Fitting a minibinder to a Chitinophagaceae response regulator

This site on a response regulator from Chitinophagaceae mixes oily side chains with polar and charged ones. A binder has to cover the first kind without leaving the second buried and unpaired. Ours is a helical minibinder of 84 residues.

Target: MTKKILLADDDSDDRFIFDQVFEDLGYSRSALDFVENGIEVIQYLDAIPGTGNLPNLIILDHNMPKMNGMQTLSYLKTSDRYKHITVIIYSTYNDAVFMDQCTRLGAEATISKPSSYEEYTDMVKSFLNTGR

Starting binder: SEEDKEELKERFKEVIEEMFERNGDHYDPEYLEKIMEFFEEFLEEAIEEGKDEFIKEALELGDEEFKEFAIIVLGNILIYMALQ

The two are predicted to dock like this:
Amino acid sequence: MTKKILLADDDSDDRFIFDQVFEDLGYSRSALDFVENGIEVIQYLDAIPGTGNLPNLIILDHNMPKMNGMQTLSYLKTSDRYKHITVIIYSTYNDAVFMDQCTRLGAEATISKPSSYEEYTDMVKSFLNTGR
Amino acid sequence: SEEDKEELKERFKEVIEEMFERNGDHYDPEYLEKIMEFFEEFLEEAIEEGKDEFIKEALELGDEEFKEFAIIVLGNILIYMALQ
Repeated sequence: MTKKILLADDDSDDRFIFDQVFEDLGYSRSALDFVENGIEVIQYLDAIPGTGNLPNLIILDHNMPKMNGMQTLSYLKTSDRYKHITVIIYSTYNDAVFMDQCTRLGAEATISKPSSYEEYTDMVKSFLNTGR
Repeated sequence: SEEDKEELKERFKEVIEEMFERNGDHYDPEYLEKIMEFFEEFLEEAIEEGKDEFIKEALELGDEEFKEFAIIVLGNILIYMALQ
């Protein structure tokens, strides 16, 4: 497994499901890290020396405390160091206006949060195929 | 509170400059100036509306907490600039 994924989500159930899906698909737990808000995303990235160990993919829940998904997305996409990282927003609320705004801010995709383990599995598979 | 506003602007600018430098970001000085114009408009609007108590509170923050405040505010400014 060669991908490094960072998931930002303050819901422990979401993190647990994502972790289980990753294990069931045979991916190393070392390829997946978790944070709980946008400030922690930035702290996580700032702690990495150079650019060689940056995540290939960041998945952002929009509804997070302190700094939400869109705020985090805009920060990442205006940083020369981080703007090339693929960012996907996933949200329980996903109307067309929200999707358009995220796309204009530079998100690779905006998707509705899965409601079942199978849907989570399909979503993770799609992330890993896109980020090859 | 004019002194407080100017002190907050300067402290905010210093944090933003340090963040750009630390990240190795090459930025156009005009871009930073644009960010600061939006921040000033935000502060002036808050003062006009009598919602400026946060200025003193922000100035009392320690360095780590102020950096968090500044990052959040920057995130909002960048959304506004991108969606204009």

All structures and binding changes here come from a computer model, not from measurement. Each mutant is made from, and compared with, the best design so far, called the template. Mutations always refer to the binder.

1. Problem: How does M19F/L83D fare, given that M19 rests on target Y75, while L83 lies against target Q101 and R104 and hydrogen-bonds to R104 through its backbone? Solution: It comes out far behind in the prediction, with no reliable binding position. Aspartate might suit an arginine, but it probably cannot replace leucine's nonpolar contact. M19F may also contribute.

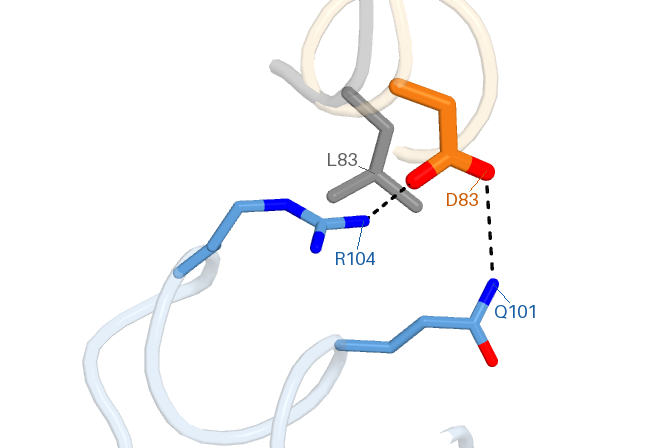
L83D near target Q101 and R104, with the old side chain gray, the new one orange and target residues blue. The close-ups each come from a single predicted structure, whose polar contacts are dashed; only those that persist from model to model count as bonds in the text.

2. Problem: What does E68L/I71F/A82W do? E68 touches target I39 and forms a salt bridge with K66, I71 meets target I39, M67 and Y75, and A82 grazes target R104 and L105. Solution: Predicted binding is greatly reduced, and the model cannot place the binder with confidence. Leucine cannot form the salt bridge, and the new rings may crowd the interface.

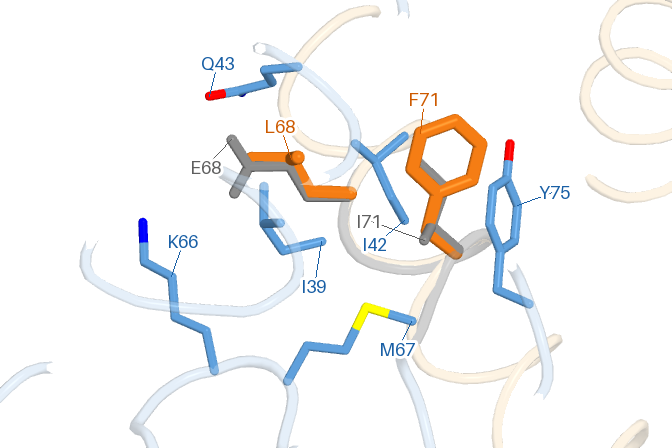
I71F and E68L, overlaid on the earlier design's pose, with target I39, K66, M67 and Y75.

3. Problem: E21, on the binder's first helix, has no lasting target contact. Does reversing its charge with E21K matter? Solution: The mutation is predicted to be harmless but no help, so the template stays. Lysine finds no steady partner either.

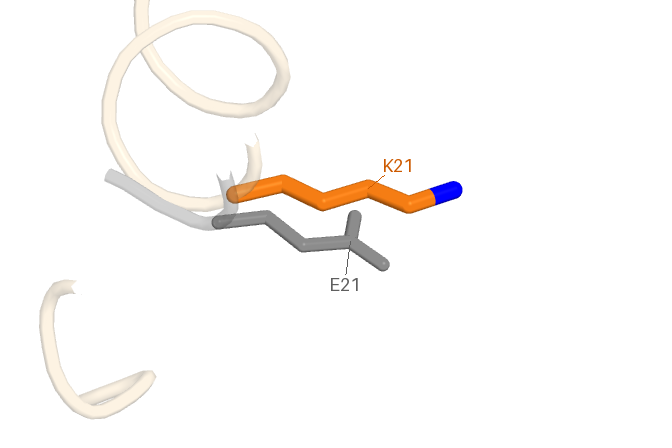
E21K, with no target residue close enough to draw.

4. Problem: Can bulk move between neighbors, as in A82I/L83A? A82 only skims target R104 and L105, whereas L83 leans on target Q101 and R104. Solution: The pair is predicted to be very harmful, leaving no dependable complex. Isoleucine probably cannot supply from its own position the contact that alanine gives up.

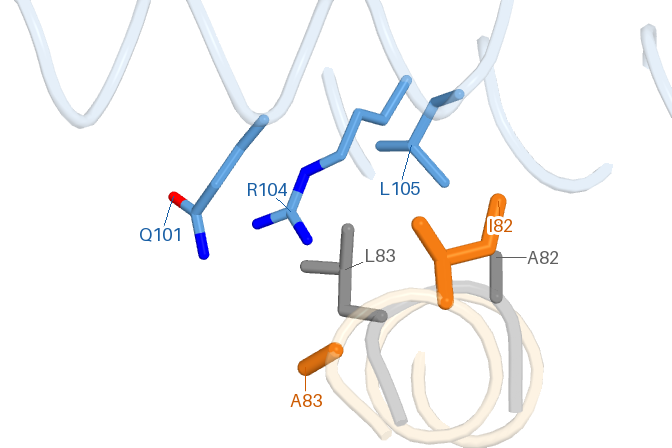
L83A and A82I near target Q101, R104 and L105.

5. Problem: What if L83W alone puts a larger side chain against target Q101 and R104? Solution: This mutant falls far behind in the prediction, and its placement is uncertain. The loss belongs to position 83, where the broad indole ring likely fits poorly.

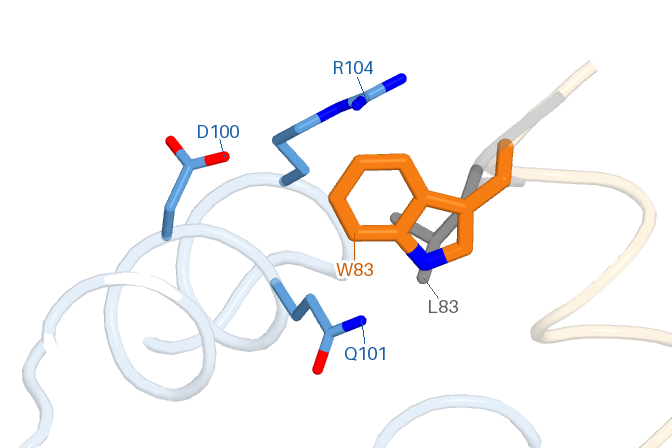
L83W near target D100, Q101 and R104.

6. Problem: G75 makes a backbone hydrogen bond to target S74, N76 hydrogen-bonds to target Q71, and L83 contacts target Q101 and R104. How does G75W/N76Q/L83Q compare? Solution: Predicted binding drops sharply, and no trustworthy arrangement emerges. Tryptophan in glycine's space could hold the helices apart, though the other mutations are not cleared.

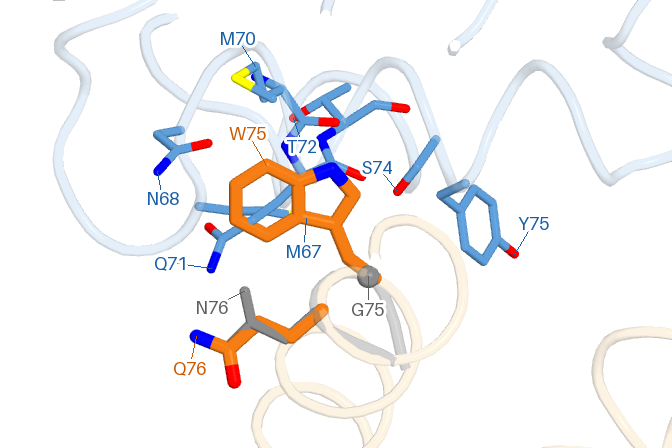
G75W and N76Q, overlaid on the earlier design's pose, with target M67, Q71, S74 and Y75.

7. Problem: I79 nestles against target M70, Q71 and L105. What follows from the smaller, polar side chain of I79T? Solution: Predicted binding is improved, and this becomes the template. T79 keeps the L105 contact and hydrogen-bonds to target S74, while binder G75 loses its bond to S74 and binder I72 leaves target M67. Threonine's hydroxyl and methyl groups seem to suit this partly polar spot.

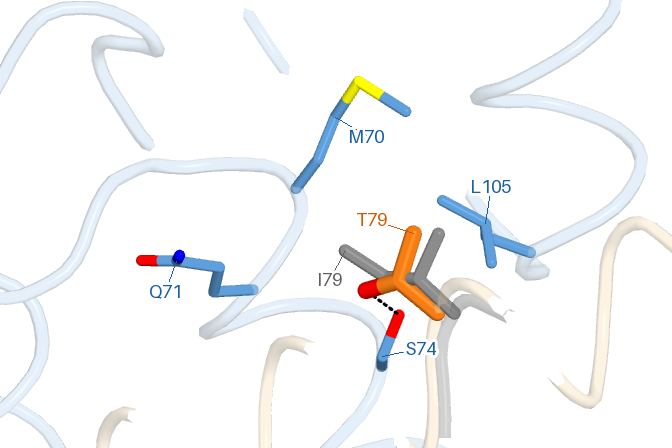
I79T among target M70, Q71, S74 and L105.

8. Problem: What comes of E68Y/L78V/L83H? E68 pairs with target K66, L78 covers target S74 and T78, and L83 now reaches target L105 as well as Q101 and R104. Solution: The mutant lands far behind in the prediction, without a credible binding position. Removing a charge and replacing both leucines could each do damage.

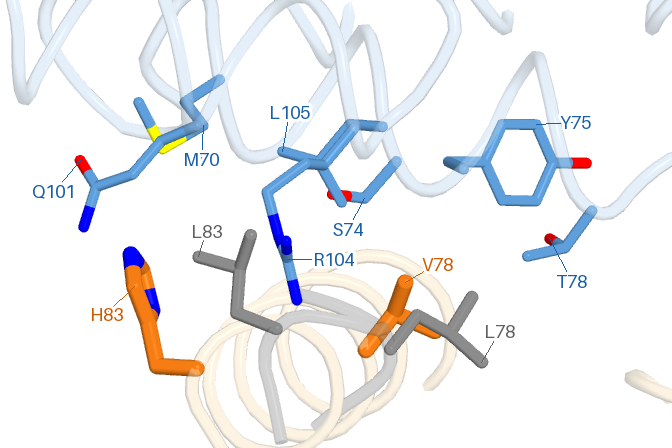
L83H and L78V with target S74, T78, Q101, R104 and L105.

9. Problem: G75 now only brushes target M67, Q71 and S74. What does G75T do in that space? Solution: Predicted binding is reduced. T75 meets target M67, Q71 and Y75 and hydrogen-bonds to Q71, but binder L74, N76 and L78 lose their packing against target Y75, Q71 and S74, respectively. The branched side chain may gain its contacts by displacing its neighbors.

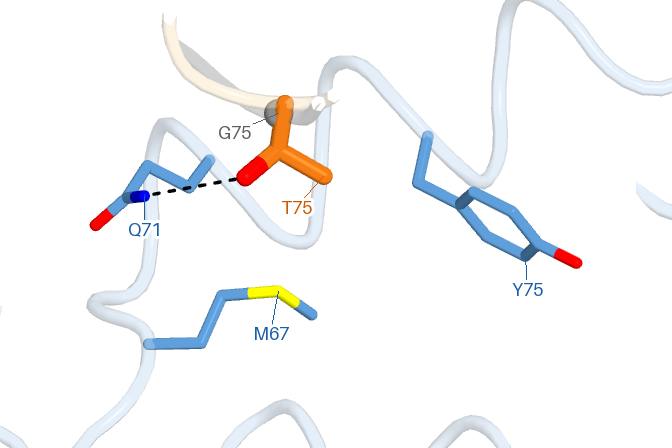
G75T against target M67, Q71 and Y75.

10. Problem: How does D25G/Y31K/G75Q perform? Binder loop residue D25 hydrogen-bonds to target S79 and the backbone of D80, despite D80's like charge. Y31 grazes target T78, and G75 sits near target M67, Q71 and S74. Solution: The combination is predicted to be severely harmful, and the model settles on no convincing complex. Glycine lacks aspartate's bonding side chain, and glutamine may be too long for position 75.

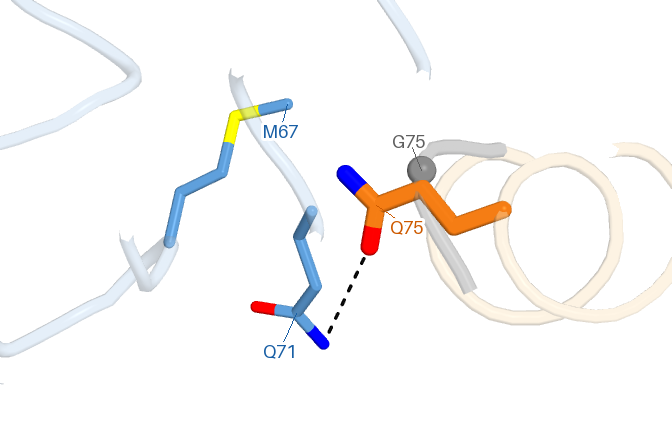
G75Q near target M67 and Q71.

11. Problem: D25 bonds to target S79 and D80, and T79 bonds to target S74 and touches L105. What is the effect of D25L/T79N? Solution: Predicted binding is much reduced. L25 touches S79 without hydrogen bonding, and N79 keeps the S74 bond but leaves L105. Binder H26 loses its backbone bond to D80, while binder Y31 settles against target T78. These losses apparently outweigh relief from the like charges.

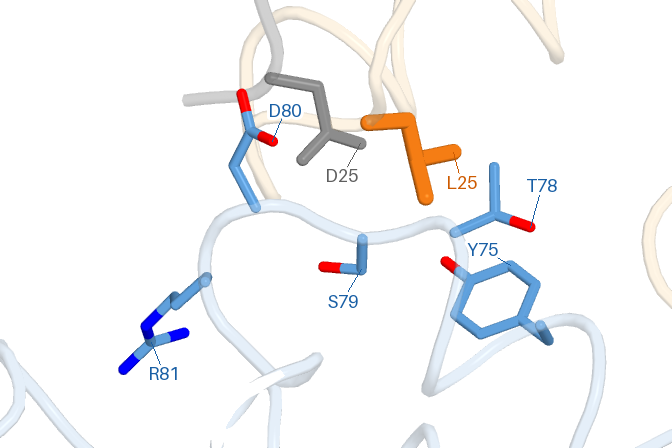
D25L beside target T78, S79, D80 and R81.

12. Problem: With G75 loosely facing target M67, Q71 and S74, and N76 hydrogen-bonded to target Q71, what does G75A/N76Q bring? Solution: It comes out ahead in the prediction and is the new template. A75 fits against M67 and Q71, and Q76 touches Q71 without the hydrogen bond. Binder I72 and L78 lose contact with target K66 and S74, respectively. A helix-favoring methyl group may fill the gap neatly, but neither mutation is tested alone.

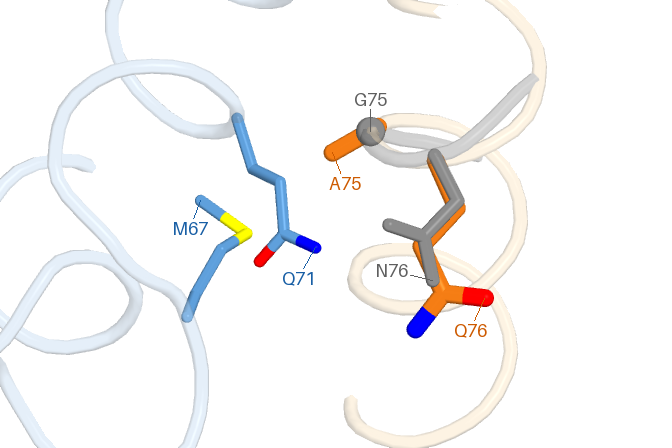
G75A and N76Q with target M67 and Q71.

13. Problem: I72 rests on target I39, A82 skims target R104 and L105, and Q84 has a backbone bond to R104. Where does I72L/A82E/Q84E stand? Solution: It comes out behind in the prediction. L72 shifts to target M67, E82 touches L105, and E84 loses the R104 bond. Binder E68 trades its salt bridge with target K66 for a hydrogen bond to Q43. Neither new glutamate pairs with R104, so the lost interactions probably go unrepaid.

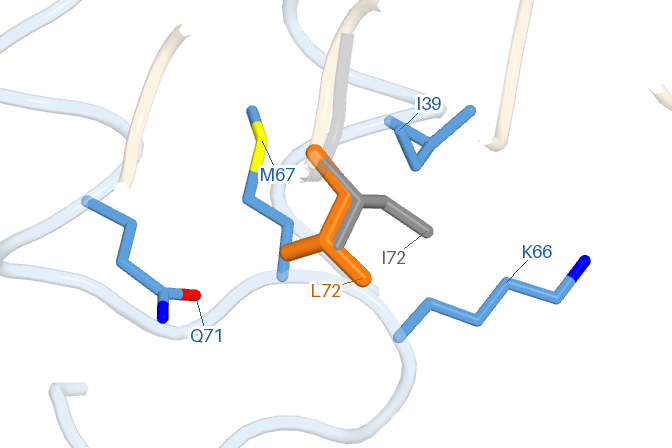
I72L near target I39, K66, M67 and Q71.

14. Problem: What happens with E3I/E10K/I71L? E3 and E10 have no steady target contact, while I71 lies among target I39, I42, M67 and Y75. Solution: The set is predicted to be helpful and is carried forward. L71 keeps the same partners, and I3 and K10 stay off the interface. Target Y75 gains contact with binder L78 and loses it with binder M19. Leucine may fit better, but the contacts do not clearly explain the gain.

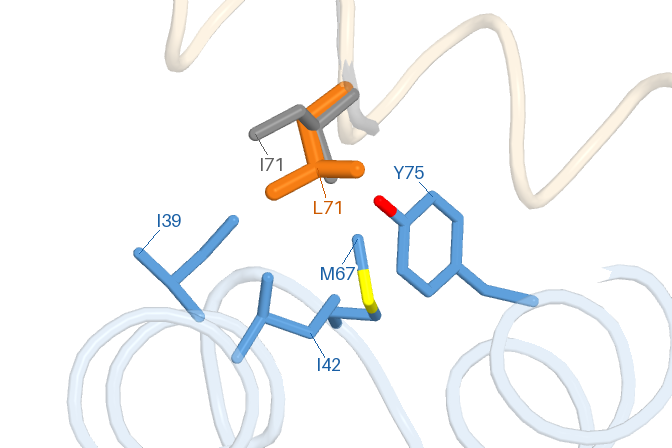
I71L among target I39, I42, M67 and Y75.

15. Problem: How does an aromatic ring, introduced by I72Y, compare with isoleucine against target I39? Solution: The mutation is predicted to be harmful. Y72 leaves I39 and only grazes target K66, M67 and Q71. Binder E68 loses its bridge to K66, and binder L78 leaves target Y75. As with L72, isoleucine's particular shape seems to be missed.

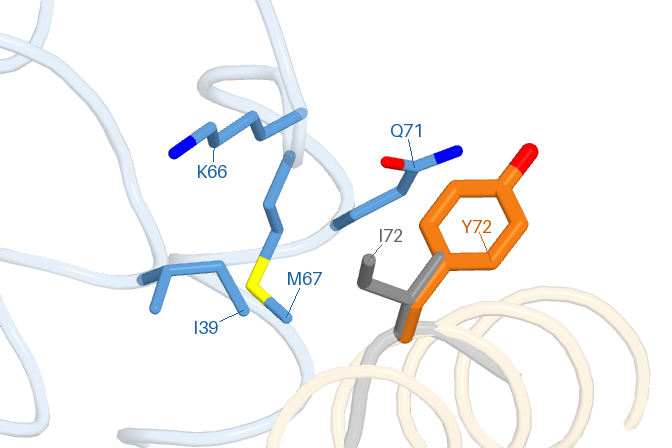
I72Y near target I39, K66, M67 and Q71.

16. Problem: A75 meets target M67 and Q71, and L83 meets target Q101, R104 and L105. What does the more polar A75N/L83K give? Solution: Predicted binding falls steeply, and the binder has no reliable placement. Asparagine may be cramped, and lysine may be repelled by R104.

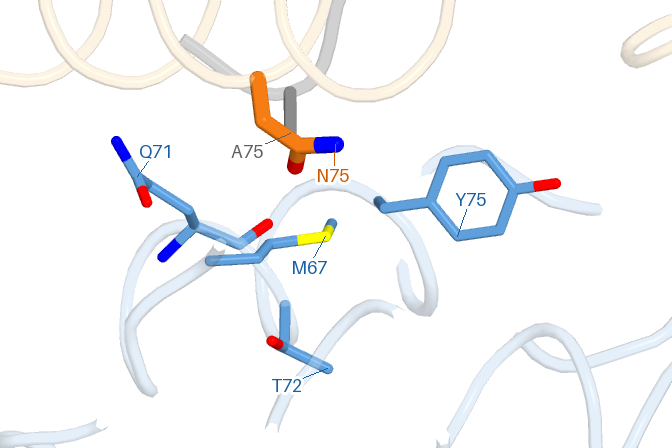
A75N near target M67, Q71, T72 and Y75.

17. Problem: N23 hydrogen-bonds to target Y75, and L78 lies over target Y75 and T78. What results from N23Y/L78A? Solution: The mutant trails far behind in the prediction. Y23 bonds to target D46 instead, A78 scarcely reaches target S74 and T78, and binder D25 no longer sits close to target D80. Both mutations withdraw from Y75, which likely costs more than the new bond returns.

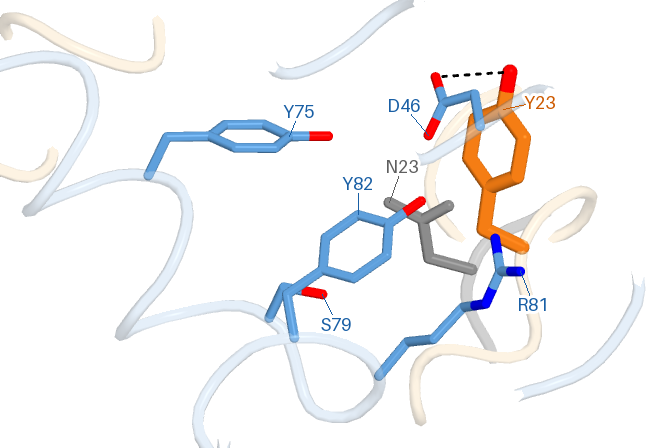
N23Y near target D46, Y75, S79, R81 and Y82.

18. Problem: What does E68F/L83I change, where E68 contacts target I39 and K66, and L83 spans target Q101, R104 and L105? Solution: The pair is predicted to be very harmful. F68 touches target I39 and Q43 but cannot form the salt bridge. I83 keeps Q101 and the backbone bond to R104, yet loses its packing against R104 and L105. Either loss could be responsible.

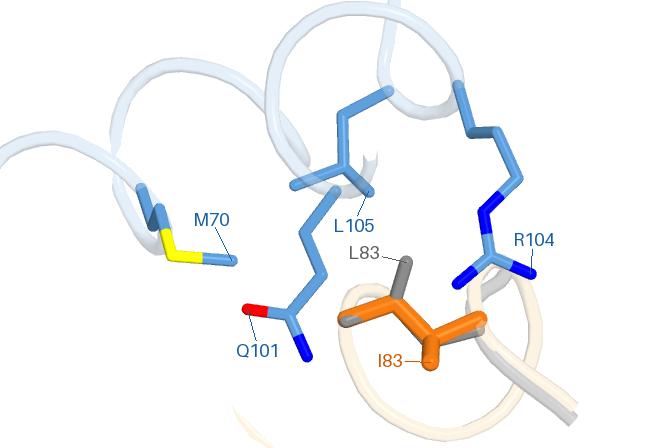
L83I with target M70, Q101, R104 and L105.

19. Problem: E6 and L59 have no lasting target contact, and H26 makes a backbone bond to target D80. How does E6K/H26D/L59K fare? Solution: Predicted binding is essentially unchanged, and the template stays. The lysines find no steady partners, D26 only brushes D80, and binder D25 loses its bond to target S79. The contacts do not explain why this costs so little.

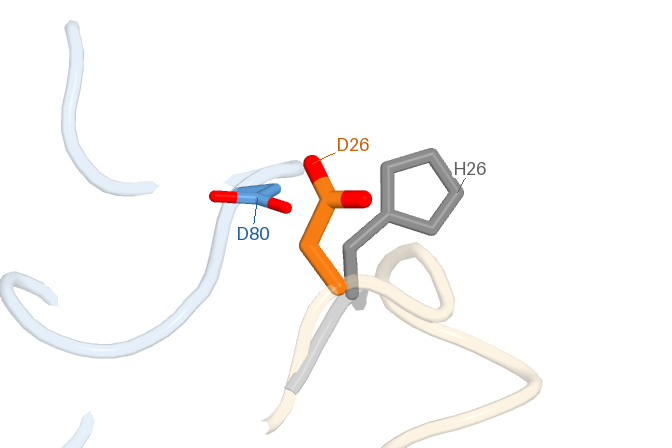
H26D beside target D80.

The best design is mutant 14, which carries E3I/E10K/I71L/G75A/N76Q/I79T. It comes out far ahead of the start in the prediction, with a confidently modelled interface.

Final binder: SEIDKEELKKRFKEVIEEMFERNGDHYDPEYLEKIMEFFEEFLEEAIEEGKDEFIKEALELGDEEFKEFALIVLAQILTYMALQ

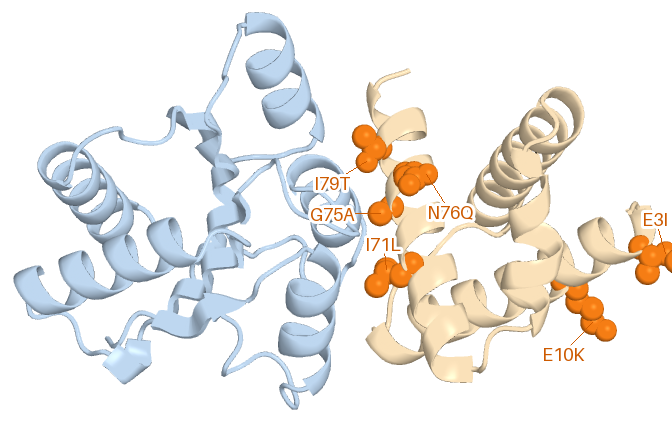
The final complex, with the target pale blue, the binder pale orange and side chains that differ from the start as orange spheres.

The predictions favor a closely fitted fourth helix on the binder. It carries leucine at 71 for the target's I39, I42, M67 and Y75 patch, isoleucine at 72 for target I39, and leucines at 74 and 78 over target Y75. Binder position 75 does best with a small side chain, alanine accompanied by Q76, against target M67 and Q71. Position 83 favors leucine against target Q101, R104 and L105; every mutant replacing it falls far behind in the prediction, though only tryptophan is tested alone.

The favored polar groups have specific partners: binder T79 with target S74, binder E68 with target K66, binder N23 with target Y75, and binder D25 with the target's S79 and D80 loop. Only T79 is supported by a single mutation. The predictions argue against aromatic rings at binder positions 72 and 83, anything larger than alanine at 75, and combinations that give up the K66 salt bridge or withdraw from target Y75 at both 23 and 78.